Side-chain replacements in a nanobody against a bacterial YdhG-like domain-containing protein

Target, a bacterial YdhG-like domain-containing protein: MSKLSEAEQVAAYIAALDHPLKPQVETLRTIIKSAGPLSERIKWNAPSYYYKEDFVTFNLHDKKAIRLIFHHPSIVAVKSDILEGDWKDRRIVYIKNAEEASSKKAELERIIKDWLQIVGG

Starting nanobody, numbered sequentially along its chain: QVQLVESGGGLVQAGGSLRLSCAASGFTFSDYTMAWFRRAPGKEREFVAAIVIIDGTTFYTDSVKGRFTISRDHAKNTVSLQMNSLRPEDTAVYYCAANPIGFGPLEERFYRYWGQGTRVTVSA

In silico complex, binder last:
């Protein structure tokens, strides 16, 4: 199956995923893809999202929370209460359950849109 | 004040073994990916092995697979690199590195904290 598209590779990865929060991974994939013109691929052994440059990648090693790693350095210019951490080049959003995936949806969409404005300008 | 302190380097004959250790402090250990990189004389620093602390997932560069084993000790906040079947081309300064809440275990640019390095010399 070396001819799968990048999106098909993400779909296959998620289909095979053994994670307690797999339904929330699926929800977050939909949120991210709908928020703007981000492309998806498997990079760093996880679903990763980019527009010209890499922006946000799933970290699924923690079974208790999905970590969305926003690792483009310009993320520090995006203000949001759900962006955690004090690093100069990355922030993390944690999703612990279905309620958080729902309640953080609008803010995730805003984070992505704000970032796209920064890099589009 | 993050600190990474490597130990265990030295001189060993080809075919021999060494165990490197890295003591970590100043951060929540389980939130990190820990790695070993090495710099051979006249070469750029290169990835050797990494371990995601929370779940134990490991990564190795191809030239060390089957010979090197990275492991973690949650109680001591240490990462170790067991190096077996050593070759002269393994001669390098070995660095412990920490990637906060990381992925990209092979990419040097994602590692924020670094130790001073420990020298490994493998004689023919």
């Amino acid at each position: 199956m070396s001819k799968l598209s990048e999106a098909e590779q993400v779909a296959a990865y998620i289909a095979a995923l053994d994670h307690p929060l797999k339904p929330q991974v699926e929800t977050l994939r939909t949120i991210i893809k709908s928020a703007g013109p981000l492309s998806e691929r498997i990079k760093w052994n996880a679903p990763s999202y980019y527009y010209k440059e890499d922006f946000v990648t799933f970290n699924l090693h923690d079974k208790k929370a999905i970590r969305l790693i926003f690792h483009h350095p310009s993320i520090v210019a995006v203000k949001s209460d759900i962006l955690e951490g004090d690093w100069k080049d990355r922030r993390i959003v944690y999703i612990k359950n279905a309620e958080e995936a729902s309640s953080k949806k609008a803010e995730l969409e805003r984070i992505i849109k704000d970032w796209l404005q920064i890099v589009g300008g | 004040q993050v600190q990474l302190v490597e130990s265990g380097g030295g001189l060993v004959q080809a075919g021999g073994s060494l165990r490197l250790s890295c003591a970590a402090s100043g951060f929540t250990f389980s939130d990190y990916t820990m790695a070993w990189f090495r710099r051979a004389p006249g070469k750029e620093r290169e990835f050797v092995a990494a371990i995601v602390i929370i779940d134990g997932t490991t990564f190795y560069t191809d030239s060390v697979k089957g010979r090197f084993t990275i492991s973690r000790d949650h109680a001591k906040n240490t990462v170790s690199l067991q190096m077996n079947s050593l070759r002269p081309e393994d001669t390098a300064v070995y660095y412990c590195a920490a990637n906060p809440i990381g992925f990209g275990p092979l990419e040097e640019r994602f590692y924020r904290y670094w130790g001073q390095g420990t020298r490994v010399t493998v004689s023919a």

Every structure and binding effect described here was predicted by computation, and none was measured.

1. The first variant made the replacement Arg109→Met in the binder's CDR3 loop, where the arginine only grazed target Trp44 and Arg90. Predicted affinity slipped, and the starting design remained the current lead. The variant could not be placed reliably on the target, and the arginine's faint contacts did not explain the loss.

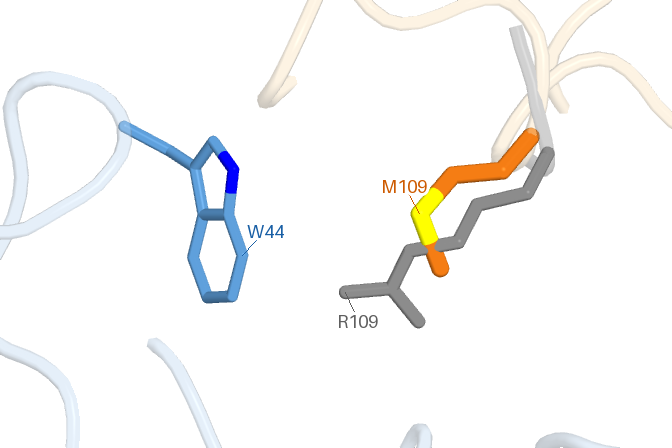
Arg109→Met beside target Trp44, with the old side chain in gray, the new one in orange and the target residue in blue. Dashes in these pictures mark polar contacts in a single prediction; the text goes by what most predictions agree on, which may be fewer bonds.

2. Gly104→Trp put the largest side chain at a CDR3 position that had none and only brushed target Trp44. In the model it appeared to impair binding, so glycine stayed. No dependable bound arrangement emerged, possibly because the loop needed the small size or backbone freedom of glycine.

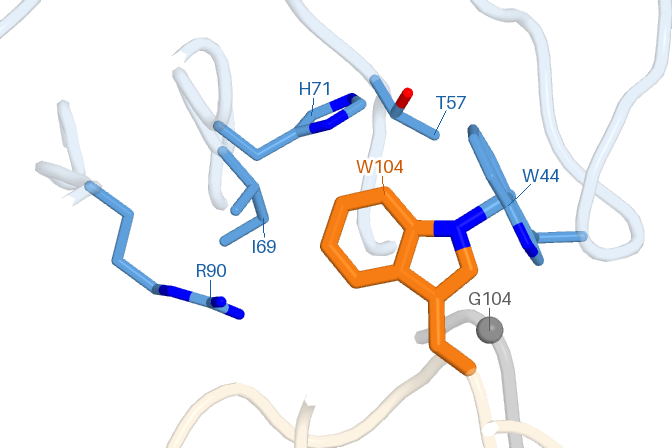
Gly104→Trp with target Trp44, Thr57, Ile69, His71 and Arg90.

3. Phe103→Arg exchanged a CDR3 ring that rested against target Trp44, Thr57, Ile69 and His71 for a long, charged side chain. The predicted effect on binding was strongly unfavorable, and the variant was dropped. Its position on the target was uncertain, but burying a charge against this largely nonpolar patch would probably be costly.

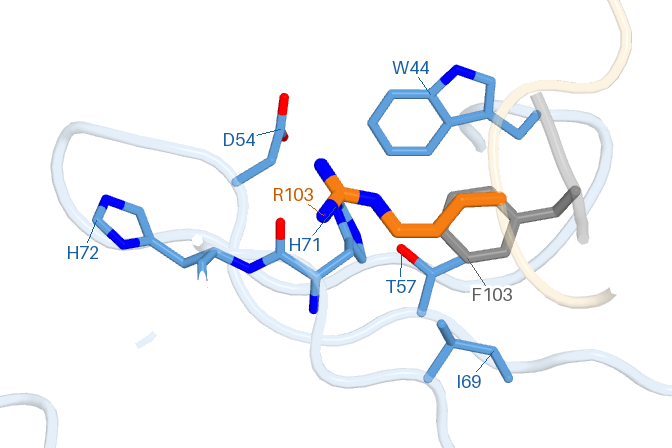
Phe103→Arg laid onto the earlier design's pose, with target Trp44, Asp54, Thr57, Ile69, His71 and His72.

4. Phe103→Val put a small, branched hydrocarbon in place of the same ring, facing the same four target residues. Computed affinity climbed, and this variant became the current lead. Valine kept all four contacts, while binder Arg112 no longer lay near the similarly charged target Lys88. A compact nonpolar group apparently fitted the patch more comfortably than the ring had.

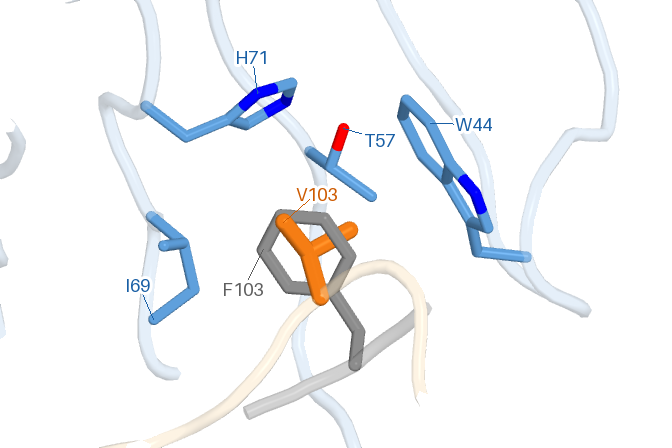
Phe103→Val with target Trp44, Thr57, Ile69 and His71.

5. Asn99→Gly removed a CDR3 side chain that made only glancing contact with target Arg90 in the current lead. As modeled, it severely impaired binding and was not kept. The variant had no trustworthy placement on the target. So faint a contact hardly accounted for the loss, although the asparagine may have helped hold the loop in shape.

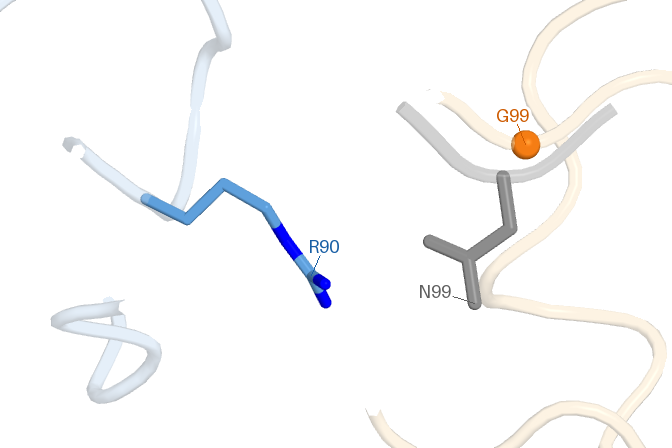
Asn99→Gly beside target Arg90.

6. Val103→Thr swapped a methyl group for a hydroxyl where the binder met target Trp44, Thr57, Ile69 and His71. The computed effect was unfavorable, and valine was retained. Threonine kept the first three contacts but lost His71, while binder Phe110 gained packing against target Arg90. Since valine and threonine are nearly alike in shape, the added polarity was the likely cost.

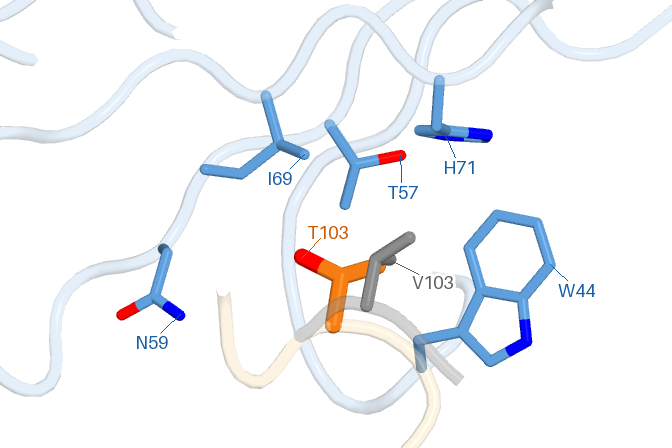
Val103→Thr with target Trp44, Thr57, Asn59, Ile69 and His71.

7. In the binder's CDR2, Thr57→Ser trimmed a methyl group from a residue lying against target His61. Predicted affinity was essentially preserved, and the current lead stayed as it was. Serine barely reached the histidine, which suggested that this particular contact contributed little.

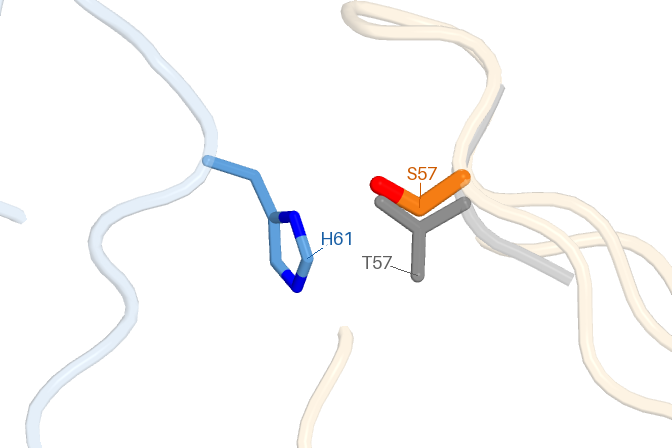
Binder Thr57→Ser beside target His61.

8. Val103→His introduced a polar ring where the binder's valine touched target Trp44, Thr57, Ile69 and His71. Modeled binding weakened, so valine again stayed. Histidine kept three of these partners but lost target Thr57. Together with the other replacements at this position, the result pointed to a site that preferred a side chain both small and nonpolar.

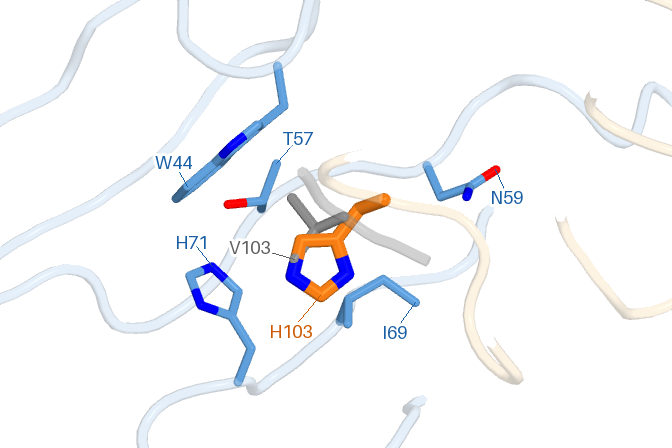
Val103→His with target Trp44, Thr57, Asn59, Ile69 and His71.

9. Phe110→Gln altered a CDR3 residue that packed against target Trp44 and His71 and formed a backbone hydrogen bond to target Arg90. The prediction was strongly unfavorable, and the variant was set aside. Glutamine only skimmed all three residues. A flexible amide probably could not supply the broad aromatic surface that had seated this stretch of the loop.

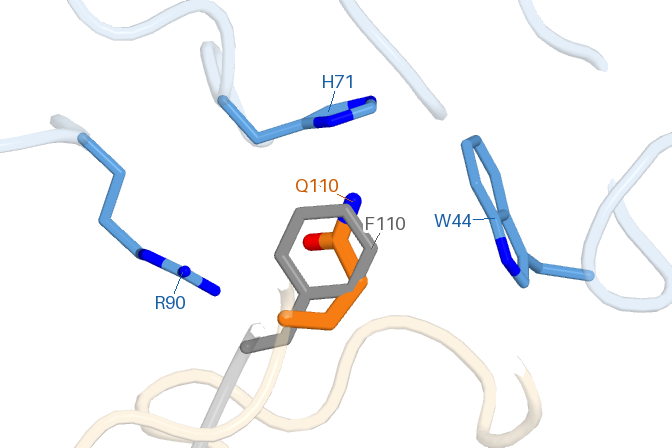
Phe110→Gln with target Trp44, His71 and Arg90.

10. Arg112→Asp reversed the charge of a CDR3 residue in marginal contact with target Trp87. Predicted affinity rose, and the variant, which also carried Val103, became the current lead. Aspartate formed a hydrogen bond to target Trp87 and a salt bridge with target Arg90, so matching that positive charge was a likely source of the gain. Elsewhere, binder Arg109 gained a hydrogen bond to the backbone of target His71 and a salt bridge with target Asp89. Binder Val103 traded target His71 for Asn59, and binder Glu107 lost its hydrogen bond to target Trp44.

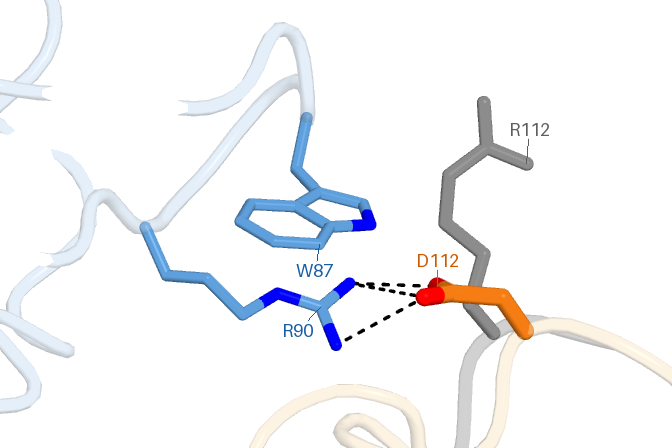
Arg112→Asp with target Trp87 and Arg90.

11. Val52→Ile added one carbon to a CDR2 side chain resting on target His61. The replacement appeared to impair binding in the model and was not carried forward. Isoleucine still met the histidine, and binder Glu107 regained its hydrogen bond to target Trp44. However, binder Val103 and Pro105 lost their packing against target Asn59 and Trp44, respectively, and binder Asp112 lost its bond to target Trp87. The extra bulk may have shifted the nanobody enough to disturb CDR3.

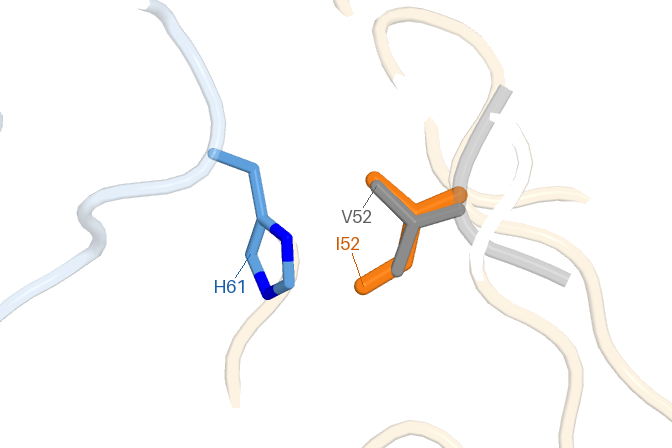
Val52→Ile beside target His61.

12. Ile101→Gln placed an amide at a CDR3 position nestled against target Ile69, Trp87, Arg90 and Ile92, with a backbone hydrogen bond to target Asn59. Its computed effect was highly unfavorable, and isoleucine stayed. Glutamine kept the backbone bond and touched both target isoleucines, but no longer packed against Trp87 or Arg90. Among other shifts, binder Arg109 lost its bond to target His71, and binder Asp112 came near the similarly charged target Asp89. This surface probably needed a hydrophobic partner to anchor the loop.

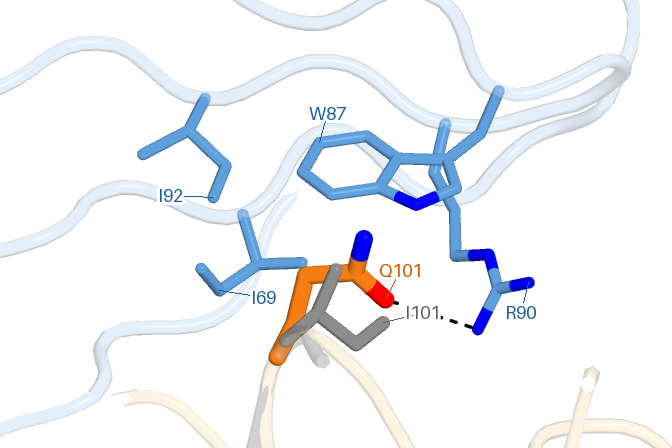
Ile101→Gln with target Ile69, Trp87, Arg90 and Ile92.

13. Arg109→Met was made again, now in a binder whose arginine formed a hydrogen bond to the backbone of target His71 and a salt bridge with target Asp89. Predicted affinity fell sharply, and the current lead was unchanged. Methionine, uncharged and unable to donate a side-chain hydrogen bond, found no lasting contact with the target. The penalty was greater than in the first variant, plausibly because the arginine now had more interactions to lose.

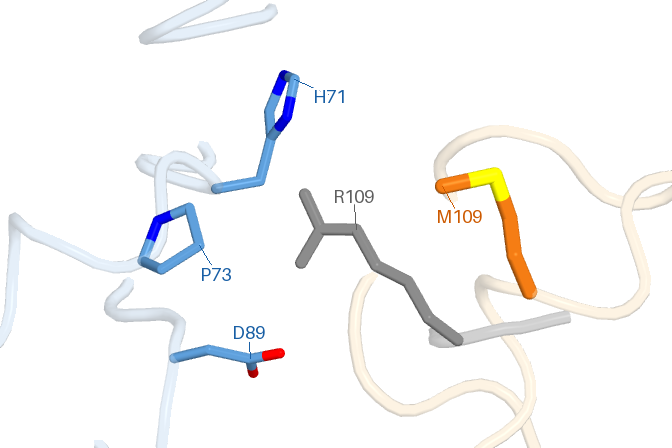
Arg109→Met with target His71, Pro73 and Asp89.

14. Leu106→Asp put a carboxylate in place of a CDR3 leucine that had no consistent contact with the target. In the model it enhanced binding, and the variant became the current lead. Aspartate formed a hydrogen bond to target Trp44, and binder Phe59 came to rest on the same tryptophan, although the salt bridge between binder Asp31 and target Arg67 was lost. Turning an idle hydrophobic side chain into a hydrogen-bond acceptor seemed to outweigh that loss.

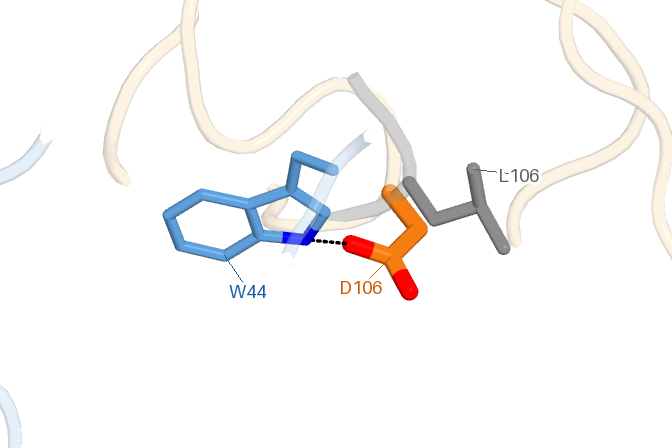
Leu106→Asp beside target Trp44.

15. Gly104→Ala added a methyl group to the CDR3 glycine that lightly touched target Trp44. The predicted effect was unfavorable, and glycine was retained. Alanine packed against the tryptophan, but binder Val103 and Glu107 ceased to do so. As with Gly104→Trp, a side chain here probably crowded or reshaped the loop, so that the new contact came at its neighbors' expense.

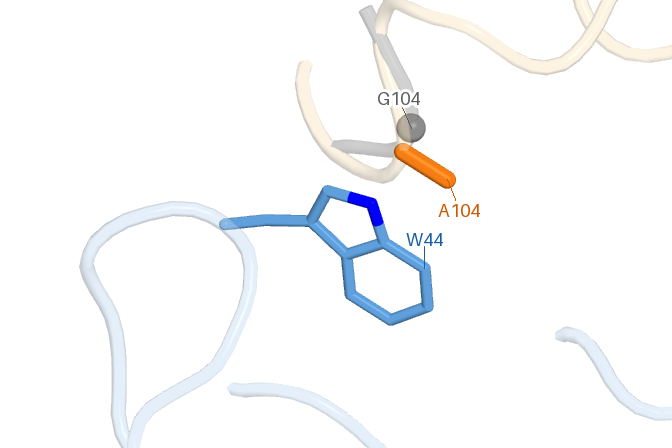
Gly104→Ala beside target Trp44.

The best design of the series combined Phe103→Val, Leu106→Asp and Arg112→Asp. It was predicted to bind far better than the starting nanobody, and its interface was modeled with confidence.

Final nanobody: QVQLVESGGGLVQAGGSLRLSCAASGFTFSDYTMAWFRRAPGKEREFVAAIVIIDGTTFYTDSVKGRFTISRDHAKNTVSLQMNSLRPEDTAVYYCAANPIGVGPDEERFYDYWGQGTRVTVSA

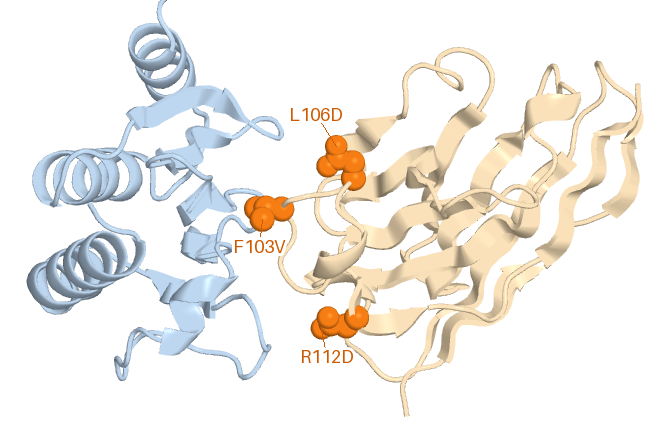
The whole final complex, with the target in pale blue, the binder in pale orange and the side chains that differ from the start as orange spheres.

Against this target, the predictions favored a CDR3 with a nonpolar center and matched polar groups around it. The center called for hydrophobic Ile101 against target Ile69, Trp87 and Arg90, compact Val103 against target Trp44, Thr57, Asn59 and Ile69, and aromatic Phe110 against target His71 and Arg90. Around it, the preferred binder residues were a hydrogen-bond acceptor at 106 for target Trp44, an arginine at 109 for target Asp89 and the His71 backbone, and an acidic residue at 112 for target Trp87 and Arg90. CDR2 gathered around target His61, with valine preferred to isoleucine at binder position 52 and either threonine or serine tolerated at 57.

The changes to avoid in the binder, by the same predictions, were polar side chains at 101, 103 or 110, bulk at 103, loss of the arginine at 109, glycine in place of Asn99, and even a small side chain at Gly104.